# Fitting a nanobody to FliS

An isoleucine on a helix near the N-terminus of the target lies beneath the CDR2 of the starting binder, surrounded by greasy and polar side chains alike. The target is the flagellar export chaperone FliS from Anaeromicrobium, and the binder is a 113-residue nanobody (VHH).

Target sequence: MIDNEYYINKISTSNEAGLIAVMYELLIRHMGNCISKIENKEIDYVHVQKCKDILNEFFLITKGNNEISNNIRGLLLYVNKLIDKGYHLKDVNQYKESIKIIHPLYEAWDQLSKCESNDVNRYNGYGMDKMYTHNNFNGKG

Starting nanobody: DVQLQASGGGSVQAGGSLRLSCVASQNIDDDFYMGWYRQVPGSQRERVALIFEDTTKYAGSVEGRFTISRDNAKNSIYLQMNNLKPEDSAVYYCRAGLWPMYWGQGTQVTVSS

The predicted pose of the binder on its target:
């Protein structure tokens, strides 16, 4: 079971791409919790909203009016619809489909975080701008 | 966009105490990664104290002397700094969020021997 010590340690040692990867990882965690609530026939008011909050943050920080940015925003809207449908119909398959869509995004950012050079085109391909980096940490946790 | 306002800095003698405050412009919750950082001119900004949900982490140099806390009802985090040393002198910044990182404007802490 992954706990808060895992996340605080991972966040504190992550570069920019790693932080984005953690956002996707938390999104997947909440989607999994939504599935668990449905399977246990429990009401969920927390995890579905957390999923939507993370998706909305990605939507707002996905900038530009080019084909790639528009496709990413479209993907985020589609996942949001799956989350809504899964919640209202109590249908775990909608959440499972959401995870299938999100997991490759998590993997791409996690992989990028392990490279010393951050590819500006890869950031732009996900609608994000490296200039959001305010001051580099020395990276020591 | 989250805006953060830091306050509570000042000058104290070694051994003294200060309490820093940081107020967010939006509702914060337990998933919001927040922390206190400090920077001496000419150096990189370093992590001092972090909070994520109900878990905290401290730099070794401040552990046992500093305490981070959060009051979600006031959209605020705090740093209680006790037994201050001259090497604690720095501009202290609060931070919120994973990506992008949101920073406060900083508050100066000066500890004289």
């Amino acid at each position: 079971m992954i706990d808060n010590e895992y996340y605080i340690n991972k966040i504190s040692t992550s570069n920019e791409a790693g932080l984005i990867a953690v956002m996707y990882e938390l999104l997947i965690r909440h989607m999994g919790n939504c599935i668990s609530k449905i399977e246990n026939k429990e009401i969920d008011y927390v995890h579905v909203q957390k999923c939507k909050d993370i998706l909305n943050e990605f939507f707002l920080i996905t900038k530009g009016n080019n084909e790639i940015s528009n496709n990413i925003r479209g993907l985020l809207l589609y996942v949001n619809k799956l989350i809504d449908k899964g919640y209202h119909l109590k249908d775990v398959n909608q959440y499972k489909e959401s995870i299938k869509i999100i997991h490759p995004l998590y993997e791409a950012w996690d992989q990028l975080s392990k490279c010393e050079s951050n590819d500006v085109n890869r950031y732009n391909g996900y609608g994000m701008d490296k200039m959001y980096t305010h001051n580099n940490f020395n990276g020591k946790g | 966009d989250v805006q953060l306002q830091a306050s509570g800095g000042g000058s104290v003698q070694a051994g003294g105490s200060l309490r820093l405050s940081c107020v967010a412009s939006q509702n914060i919750d337990d998933d919001f990664y927040m922390g206190w950082y400090r920077q001496v001119p000419g150096s990189q900004r370093e992590r001092v104290a972090l909070i994520f949900e109900d878990t905290t982490k401290y730099a070794g140099s401040v552990e046992g002397r500093f305490t981070i806390s959060r009051d979600n009802a006031k959209n605020s985090i705090y740093l209680q700094m006790n037994n201050l040393k001259p090497e604690d002198s720095a501009v202290y910044y609060c931070r919120a969020g994973l990506w992008p990182m949101y920073w406060g404007q900083g508050t100066q802490v000066t500890v004289s021997s």

Numbering runs sequentially along each chain and follows no antibody scheme. That isoleucine is target I8. Elsewhere, the nanobody's CDR1 meets target I11, H30 and K50, its CDR3 reaches the helices bearing M23 and E57, and its framework rests against target F137.

All structures and binding changes here are computed, and none is measured. Every edit is made in the nanobody, and each design is compared with the reference, the best design so far, beginning with the starting sequence.

## Design 1

Imagine a binder that differs from the reference only by F52Q. How would its predicted affinity compare?

Result: Far lower predicted affinity. In the reference, F52 of CDR2 lays its ring against target Y7, I8 and L26. With glutamine there, the model cannot place the nanobody reliably. A flexible, polar amide is probably a poor cover for this hydrophobic patch.

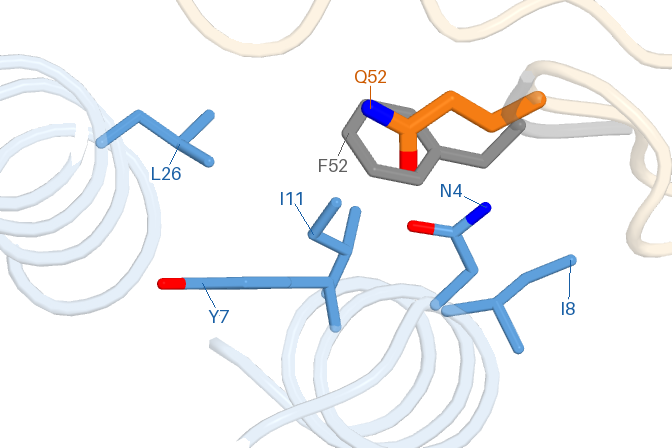
F52Q laid onto the reference pose near target Y7, I8 and L26, with the old side chain gray, the new one orange and target residues blue. Only one of the repeated predictions is pictured each time, with dashes for its possible hydrogen bonds; a bond that most other predictions lack is treated as absent in the text.

## Design 2

Is predicted binding impaired by T55A?

Result: Not at all; predicted binding is enhanced. T55 of CDR2 touches target N4, E5 and I8, and alanine keeps N4 and I8 while letting go of E5. Nanobody D31 gains a salt bridge to target R29, though E53 loses its hydrogen bond to target N4 and CDR3 sheds some packing. A lone methyl may sit against the helix more comfortably than branched threonine. T55A is carried forward into the reference.

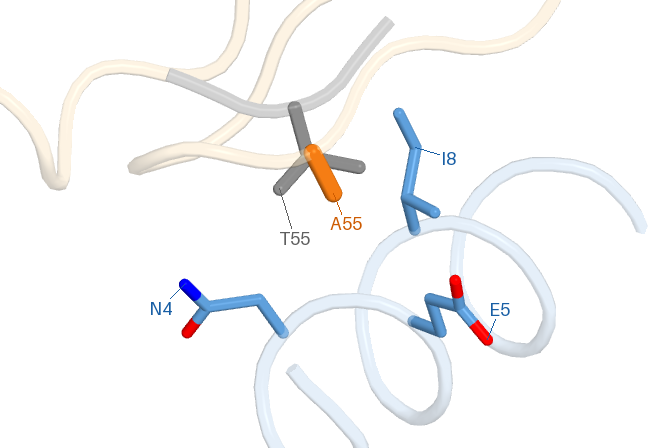
T55A beside target N4, E5 and I8.

## Design 3

In which direction does M101S push predicted binding?

Result: Downward, in the model. M101 of CDR3 rests on the ring of target F137, whereas serine only grazes target H134 and N135. Nanobody Y102 also loses its hydrogen bond to target E57. New packing elsewhere does not compensate, which suggests that a long, nonpolar side chain is useful here.

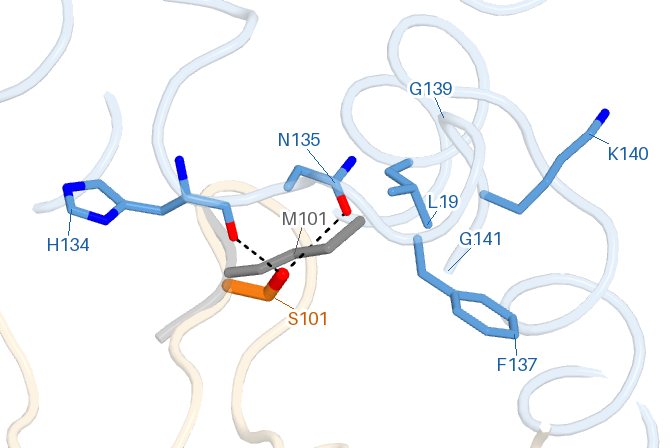
M101S with target H134, N135 and F137.

## Design 4

What is the predicted binding outcome of F52S with E53D?

Result: A large predicted reduction. In the reference, F52 covers target Y7, I8, I11 and L26, and its neighbour E53 forms a salt bridge with target R29. Serine removes the ring, aspartate shortens the acid's reach, and no dependable complex emerges. Design 1 makes the ring the likelier culprit, but the edits are not separated.

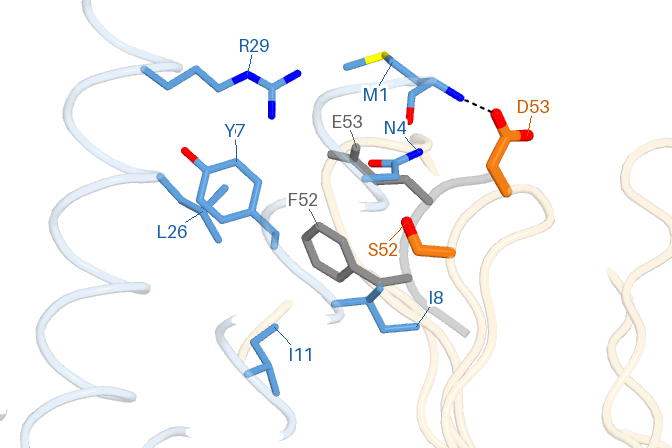
F52S and E53D near target Y7, I8, L26 and R29.

## Design 5

How would you characterise the predicted effect of L98Y on binding?

Result: Unfavourable; modelled binding suffers. L98 of CDR3 nestles against target I11 and M23, while tyrosine lies against target E57 instead. The whole nanobody shifts, gaining a salt bridge to target K50 but losing its links to R29 and H30. The longer, rigid ring seems not to fit the space that leucine fills.

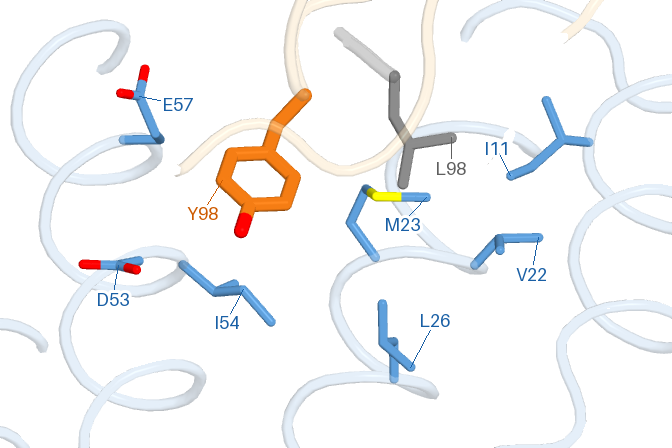
L98Y among target I11, M23 and E57.

## Design 6

Is this binder predicted to be improved by W99Y?

Result: It appears not; predicted binding hardly changes. W99 of CDR3 contacts target E16, L19, I20 and M131. Tyrosine trades L19 for I61 and adds a hydrogen bond to the backbone of target D129, while nanobody D31 loses its salt bridge to R29. Either aromatic ring seems adequate, and the reference keeps tryptophan.

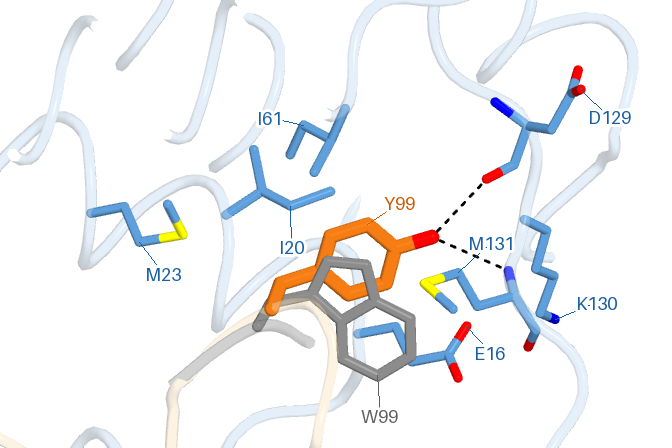
W99Y with target E16, I20, I61, D129 and M131.

## Design 7

Suppose the only difference from the reference is L50F. How does predicted affinity compare?

Result: Much lower predicted affinity. Leucine and phenylalanine at this CDR2 position both touch target I8, so that contact does not explain the drop. Elsewhere, CDR3 gains some packing, but nanobody K57 loses its hydrogen bond to target N9, and D31 its links to R29 and H30. The extra bulk may unsettle how the nanobody sits.

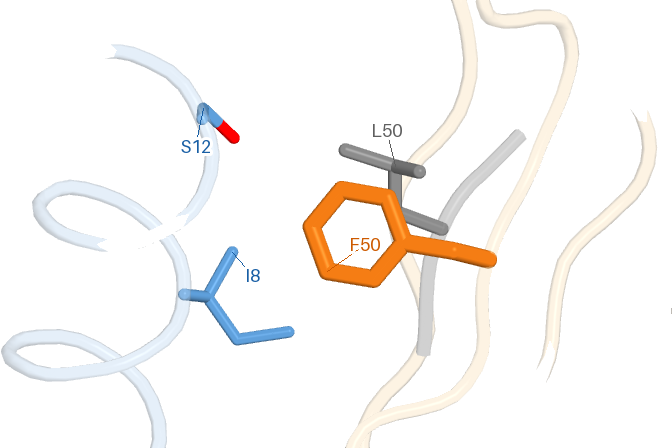
L50F beside target I8 and S12.

## Design 8

Do A55G and T56P together impair predicted binding?

Result: Yes, predicted binding is severely impaired. In the reference, A55 meets target N4 and I8, and T56 just brushes I8. The edited nanobody has no trustworthy placement. Glycine removes the contacting methyl and loosens the backbone, while proline constrains it, so either could distort CDR2.

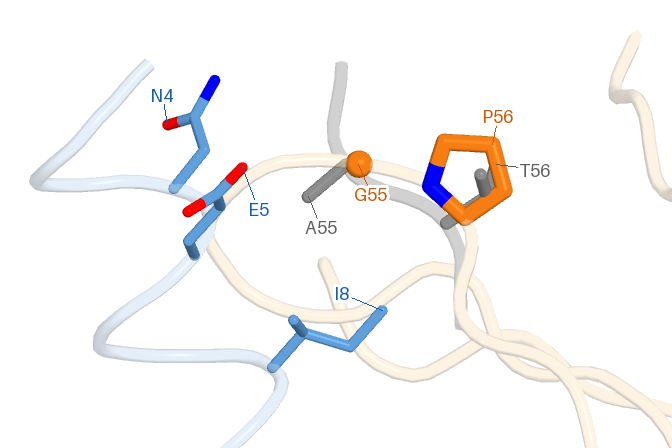
A55G and T56P laid onto the reference pose near target N4, E5 and I8.

## Design 9

Which way do Y33L and L98G push predicted binding?

Result: Sharply downward in the prediction. Y33 of CDR1 leans on target I11 and hydrogen-bonds to the backbone of target G141, while L98 covers I11 and M23. Leucine cannot make that side-chain hydrogen bond, and glycine has no side chain to bury. The model finds no convincing arrangement, and the blame cannot be divided between the edits.

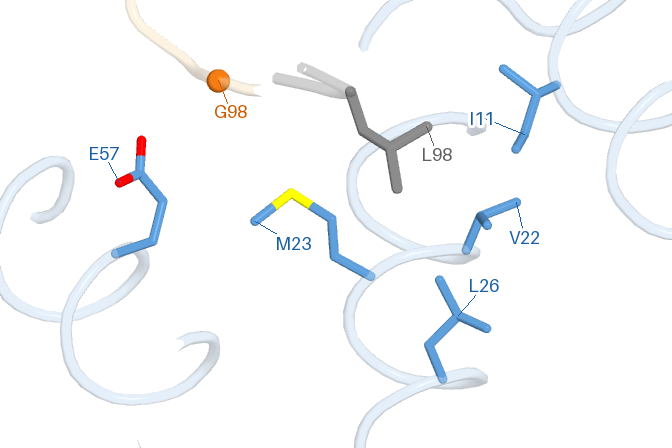
L98G laid onto the reference pose near target I11, M23 and L26.

## Design 10

What binding outcome is expected from A55W?

Result: A steep reduction is expected. Alanine sits close against target N4 and I8, and with tryptophan in its place the binding mode becomes uncertain. Since even threonine fares worse than alanine, there is probably too little room for an indole ring.

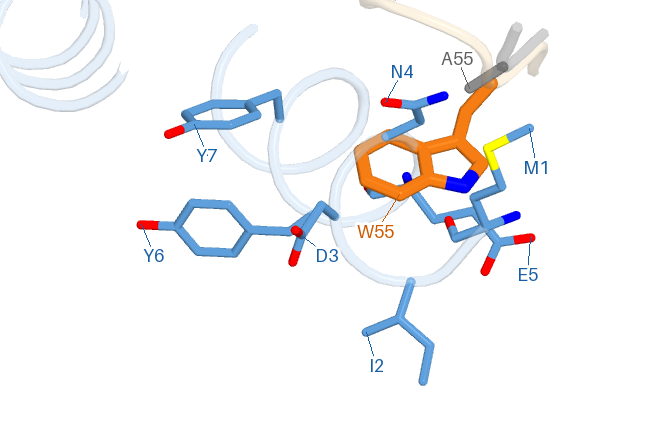
A55W laid onto the reference pose near target N4, E5 and Y7.

## Design 11

How is the combined effect of Y33M and I51W on predicted binding best described?

Result: Strongly unfavourable; predicted binding suffers. Methionine lacks the ring and hydroxyl that Y33 offers to target I11 and G141. I51 of CDR2 scarcely reaches target I8, so a tryptophan there may mainly strain the nanobody's own packing. No reliable complex is found, and either edit could be responsible.

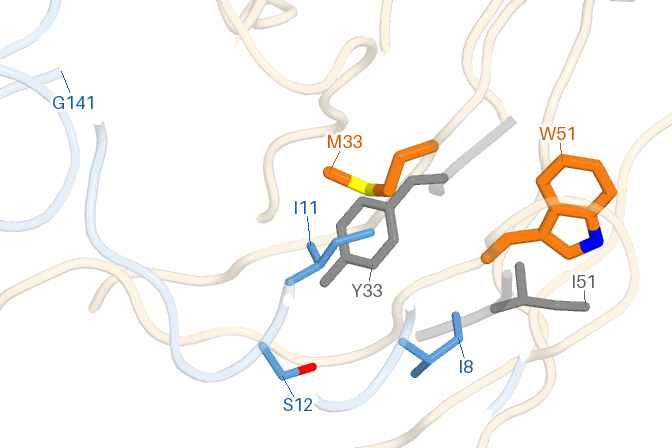
Y33M and I51W with target I8, I11 and G141.

## Design 12

Do D29Q and F52V improve this binder in the model?

Result: It appears not; predicted binding worsens greatly. D29 of CDR1 has only a glancing contact with target K50, whereas F52 spans the patch from Y7 to L26. The model cannot settle on a placement for this design. Valine is hydrophobic but may be too short to replace the ring, although the charge lost with D29Q could also matter.

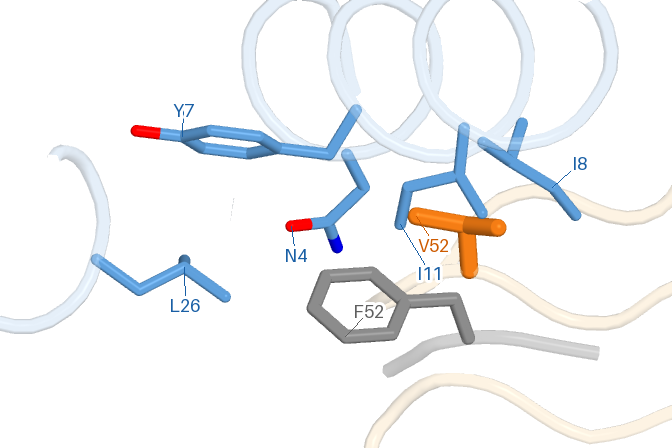
F52V laid onto the reference pose near target Y7, I8, I11 and L26.

## Design 13

Picture the reference with A55P as its only edit. How would its affinity compare in the model?

Result: Far lower modelled affinity. Alanine's fit against target N4 and I8 gives way to an unresolved binding mode. Proline is fairly small, but it restricts the backbone and removes an amide hydrogen. This position probably depends on loop shape as well as size.

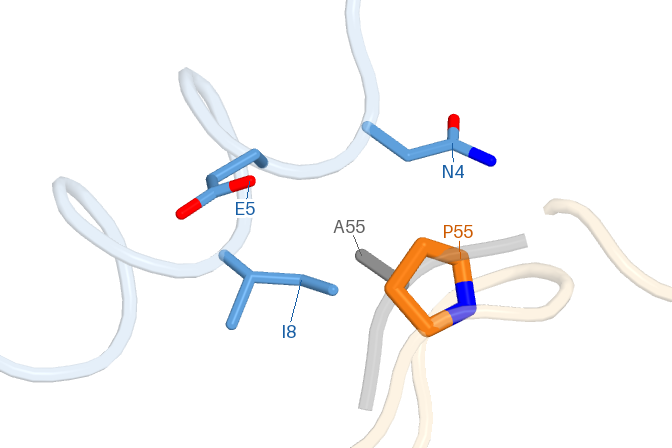
A55P beside target N4, E5 and I8.

## Design 14

Is predicted binding impaired by I51H with F52A?

Result: Yes, the predicted impairment is large. Histidine puts a polar ring in place of I51, which is marginal to the interface, and alanine strips away the ring covering target Y7, I8, I11 and L26. The nanobody cannot be placed with confidence. This agrees with Design 1, though I51H may contribute.

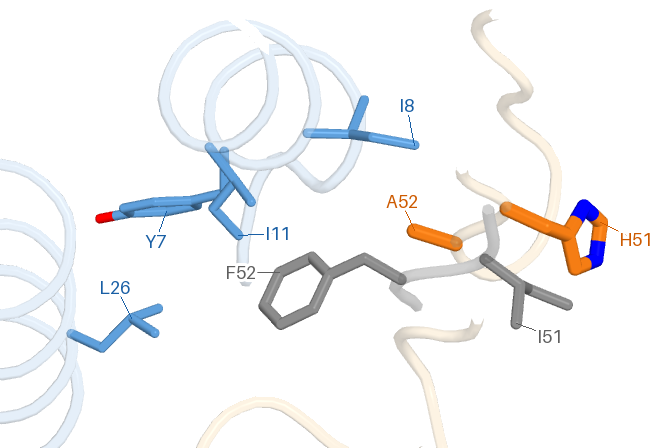
I51H and F52A near target Y7, I8, I11 and L26.

## Design 15

In which direction do L50V and A55P move predicted binding?

Result: Far downward, by prediction. L50 and A55 both lie against target I8 in the reference, and the edited design yields no credible complex. A55P does this unaided in Design 13, so little can be learned about the shorter valine at position 50.

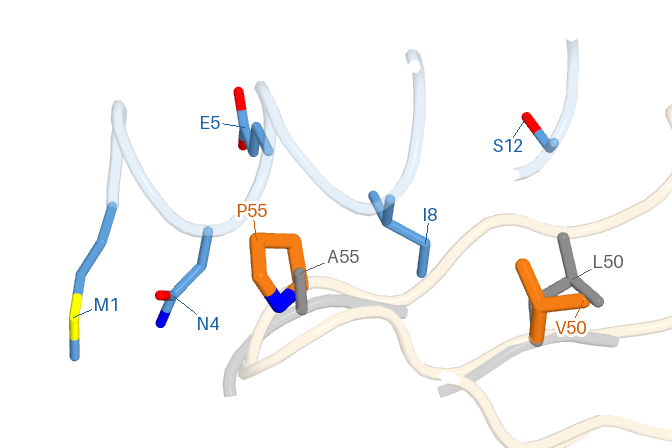
L50V and A55P laid onto the reference pose near target N4, I8 and S12.

## Design 16

What is the computed binding outcome of F52Y with A55T?

Result: A reduction in computed binding. Tyrosine keeps target Y7 and I8 and adds N4, but gives up I11 and L26. Threonine touches target E5 again and leaves N4, and the nanobody's links to R29 and H30 disappear. The added hydroxyl may pull the ring off the hydrophobic patch, but A55T undoes the edit of Design 2 and could explain the loss itself.

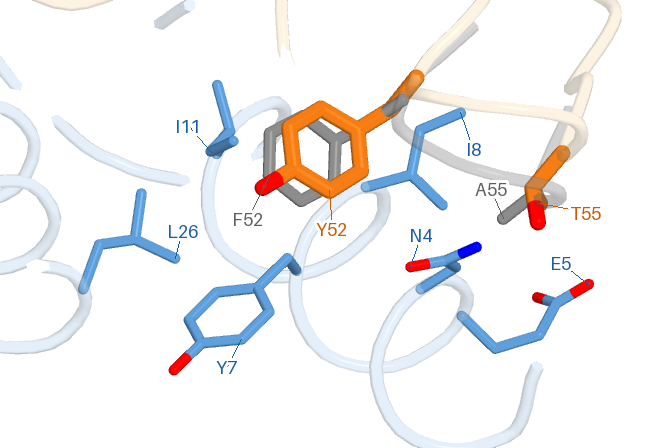
F52Y and A55T with target N4, E5, Y7, I8, I11 and L26.

## Design 17

How would you characterise the modelled effect of R95H with L98K?

Result: Very unfavourable; modelled binding suffers. R95 of CDR3 hydrogen-bonds to the backbone of target G141, which the shorter histidine may not reach. Lysine brings a charge to the spot where L98 meets hydrophobic I11 and M23. Both are plausible costs, and with no dependable structure neither can be singled out.

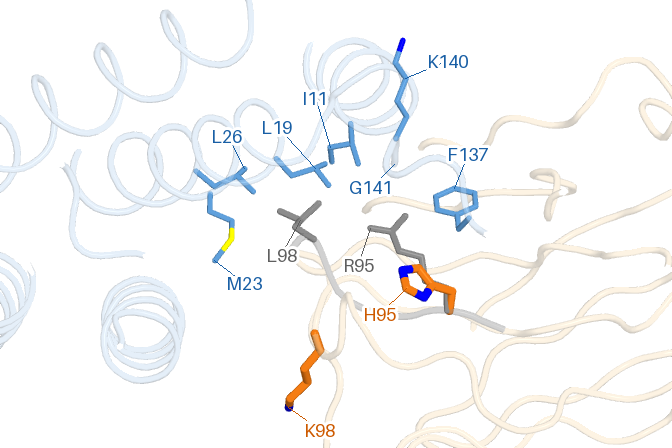
R95H and L98K laid onto the reference pose near target I11, M23 and G141.

## Design 18

Is this binder predicted to be improved by W99Y with P100R?

Result: It appears so; predicted binding strengthens. P100 of CDR3 touches only target I61. Arginine keeps that contact, lays its long chain along L60 and E57, and forms a salt bridge with E57. Y99 leaves target E16 and M131, retains L19 and I20, and gains M23, E57 and I61. Both new residues also make backbone hydrogen bonds to E57, while nanobody D31 loses its salt bridges to target R29 and K50.

W99Y alone is neutral in Design 6, so the gain probably comes from P100R, perhaps in cooperation with the tyrosine. Replacing proline frees a backbone amide and sets a positive charge beside an acid. Both edits are carried forward.

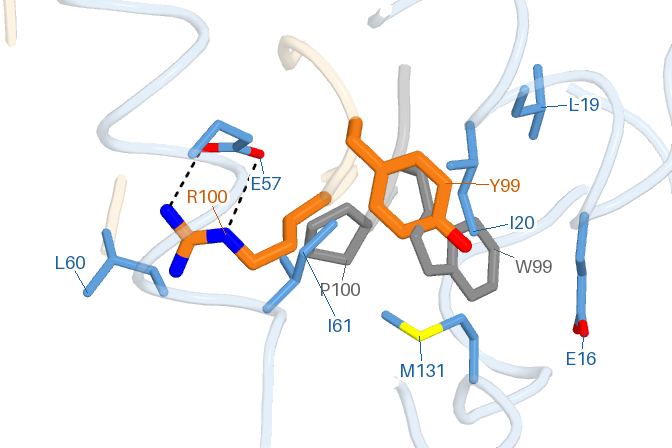
W99Y and P100R with target L19, I20, E57, L60 and I61.

## The best design

Design 18 is the best overall, carrying T55A, W99Y and P100R. It is predicted to bind far better than the starting nanobody, and its interface is modelled with confidence.

Final nanobody: DVQLQASGGGSVQAGGSLRLSCVASQNIDDDFYMGWYRQVPGSQRERVALIFEDATKYAGSVEGRFTISRDNAKNSIYLQMNNLKPEDSAVYYCRAGLYRMYWGQGTQVTVSS

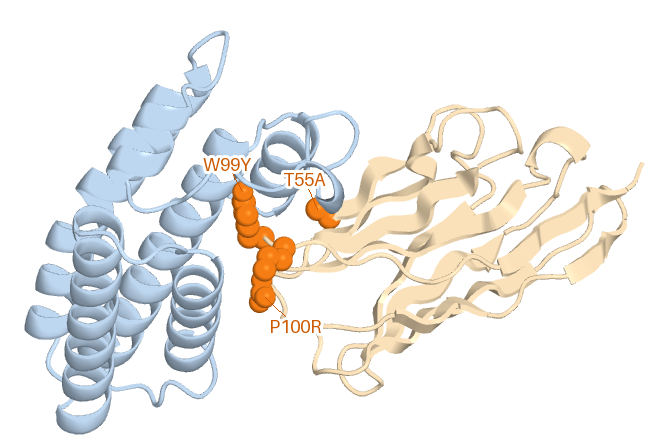
The whole final complex, with the target pale blue, the nanobody pale orange and the side chains that differ from the start as orange spheres.

## What this target wants

Around target I8, the predictions favor a close hydrophobic fit from CDR2: phenylalanine at 52 to span Y7, I8, I11 and L26, leucine at 50 and alanine at 55. They disfavor glutamine at 52, phenylalanine at 50, and tryptophan or proline at 55. Every design that replaces F52 fares worse, though most carry a second edit.

In CDR3, they favor leucine at 98 against target M23, an aromatic ring at 99 over L19 and I20, and, alongside Y99, arginine at 100 to pair with target E57. Methionine is preferred to serine at 101, and tyrosine at 98 is best avoided.

Nanobody Y33 and R95, which hydrogen-bond to the backbone of the target's tail, look worth keeping, though neither is edited alone. Framework Y37 and W103 rest on target F137 but are untested. The salt bridges to target R29 appear dispensable, since the best design does without them.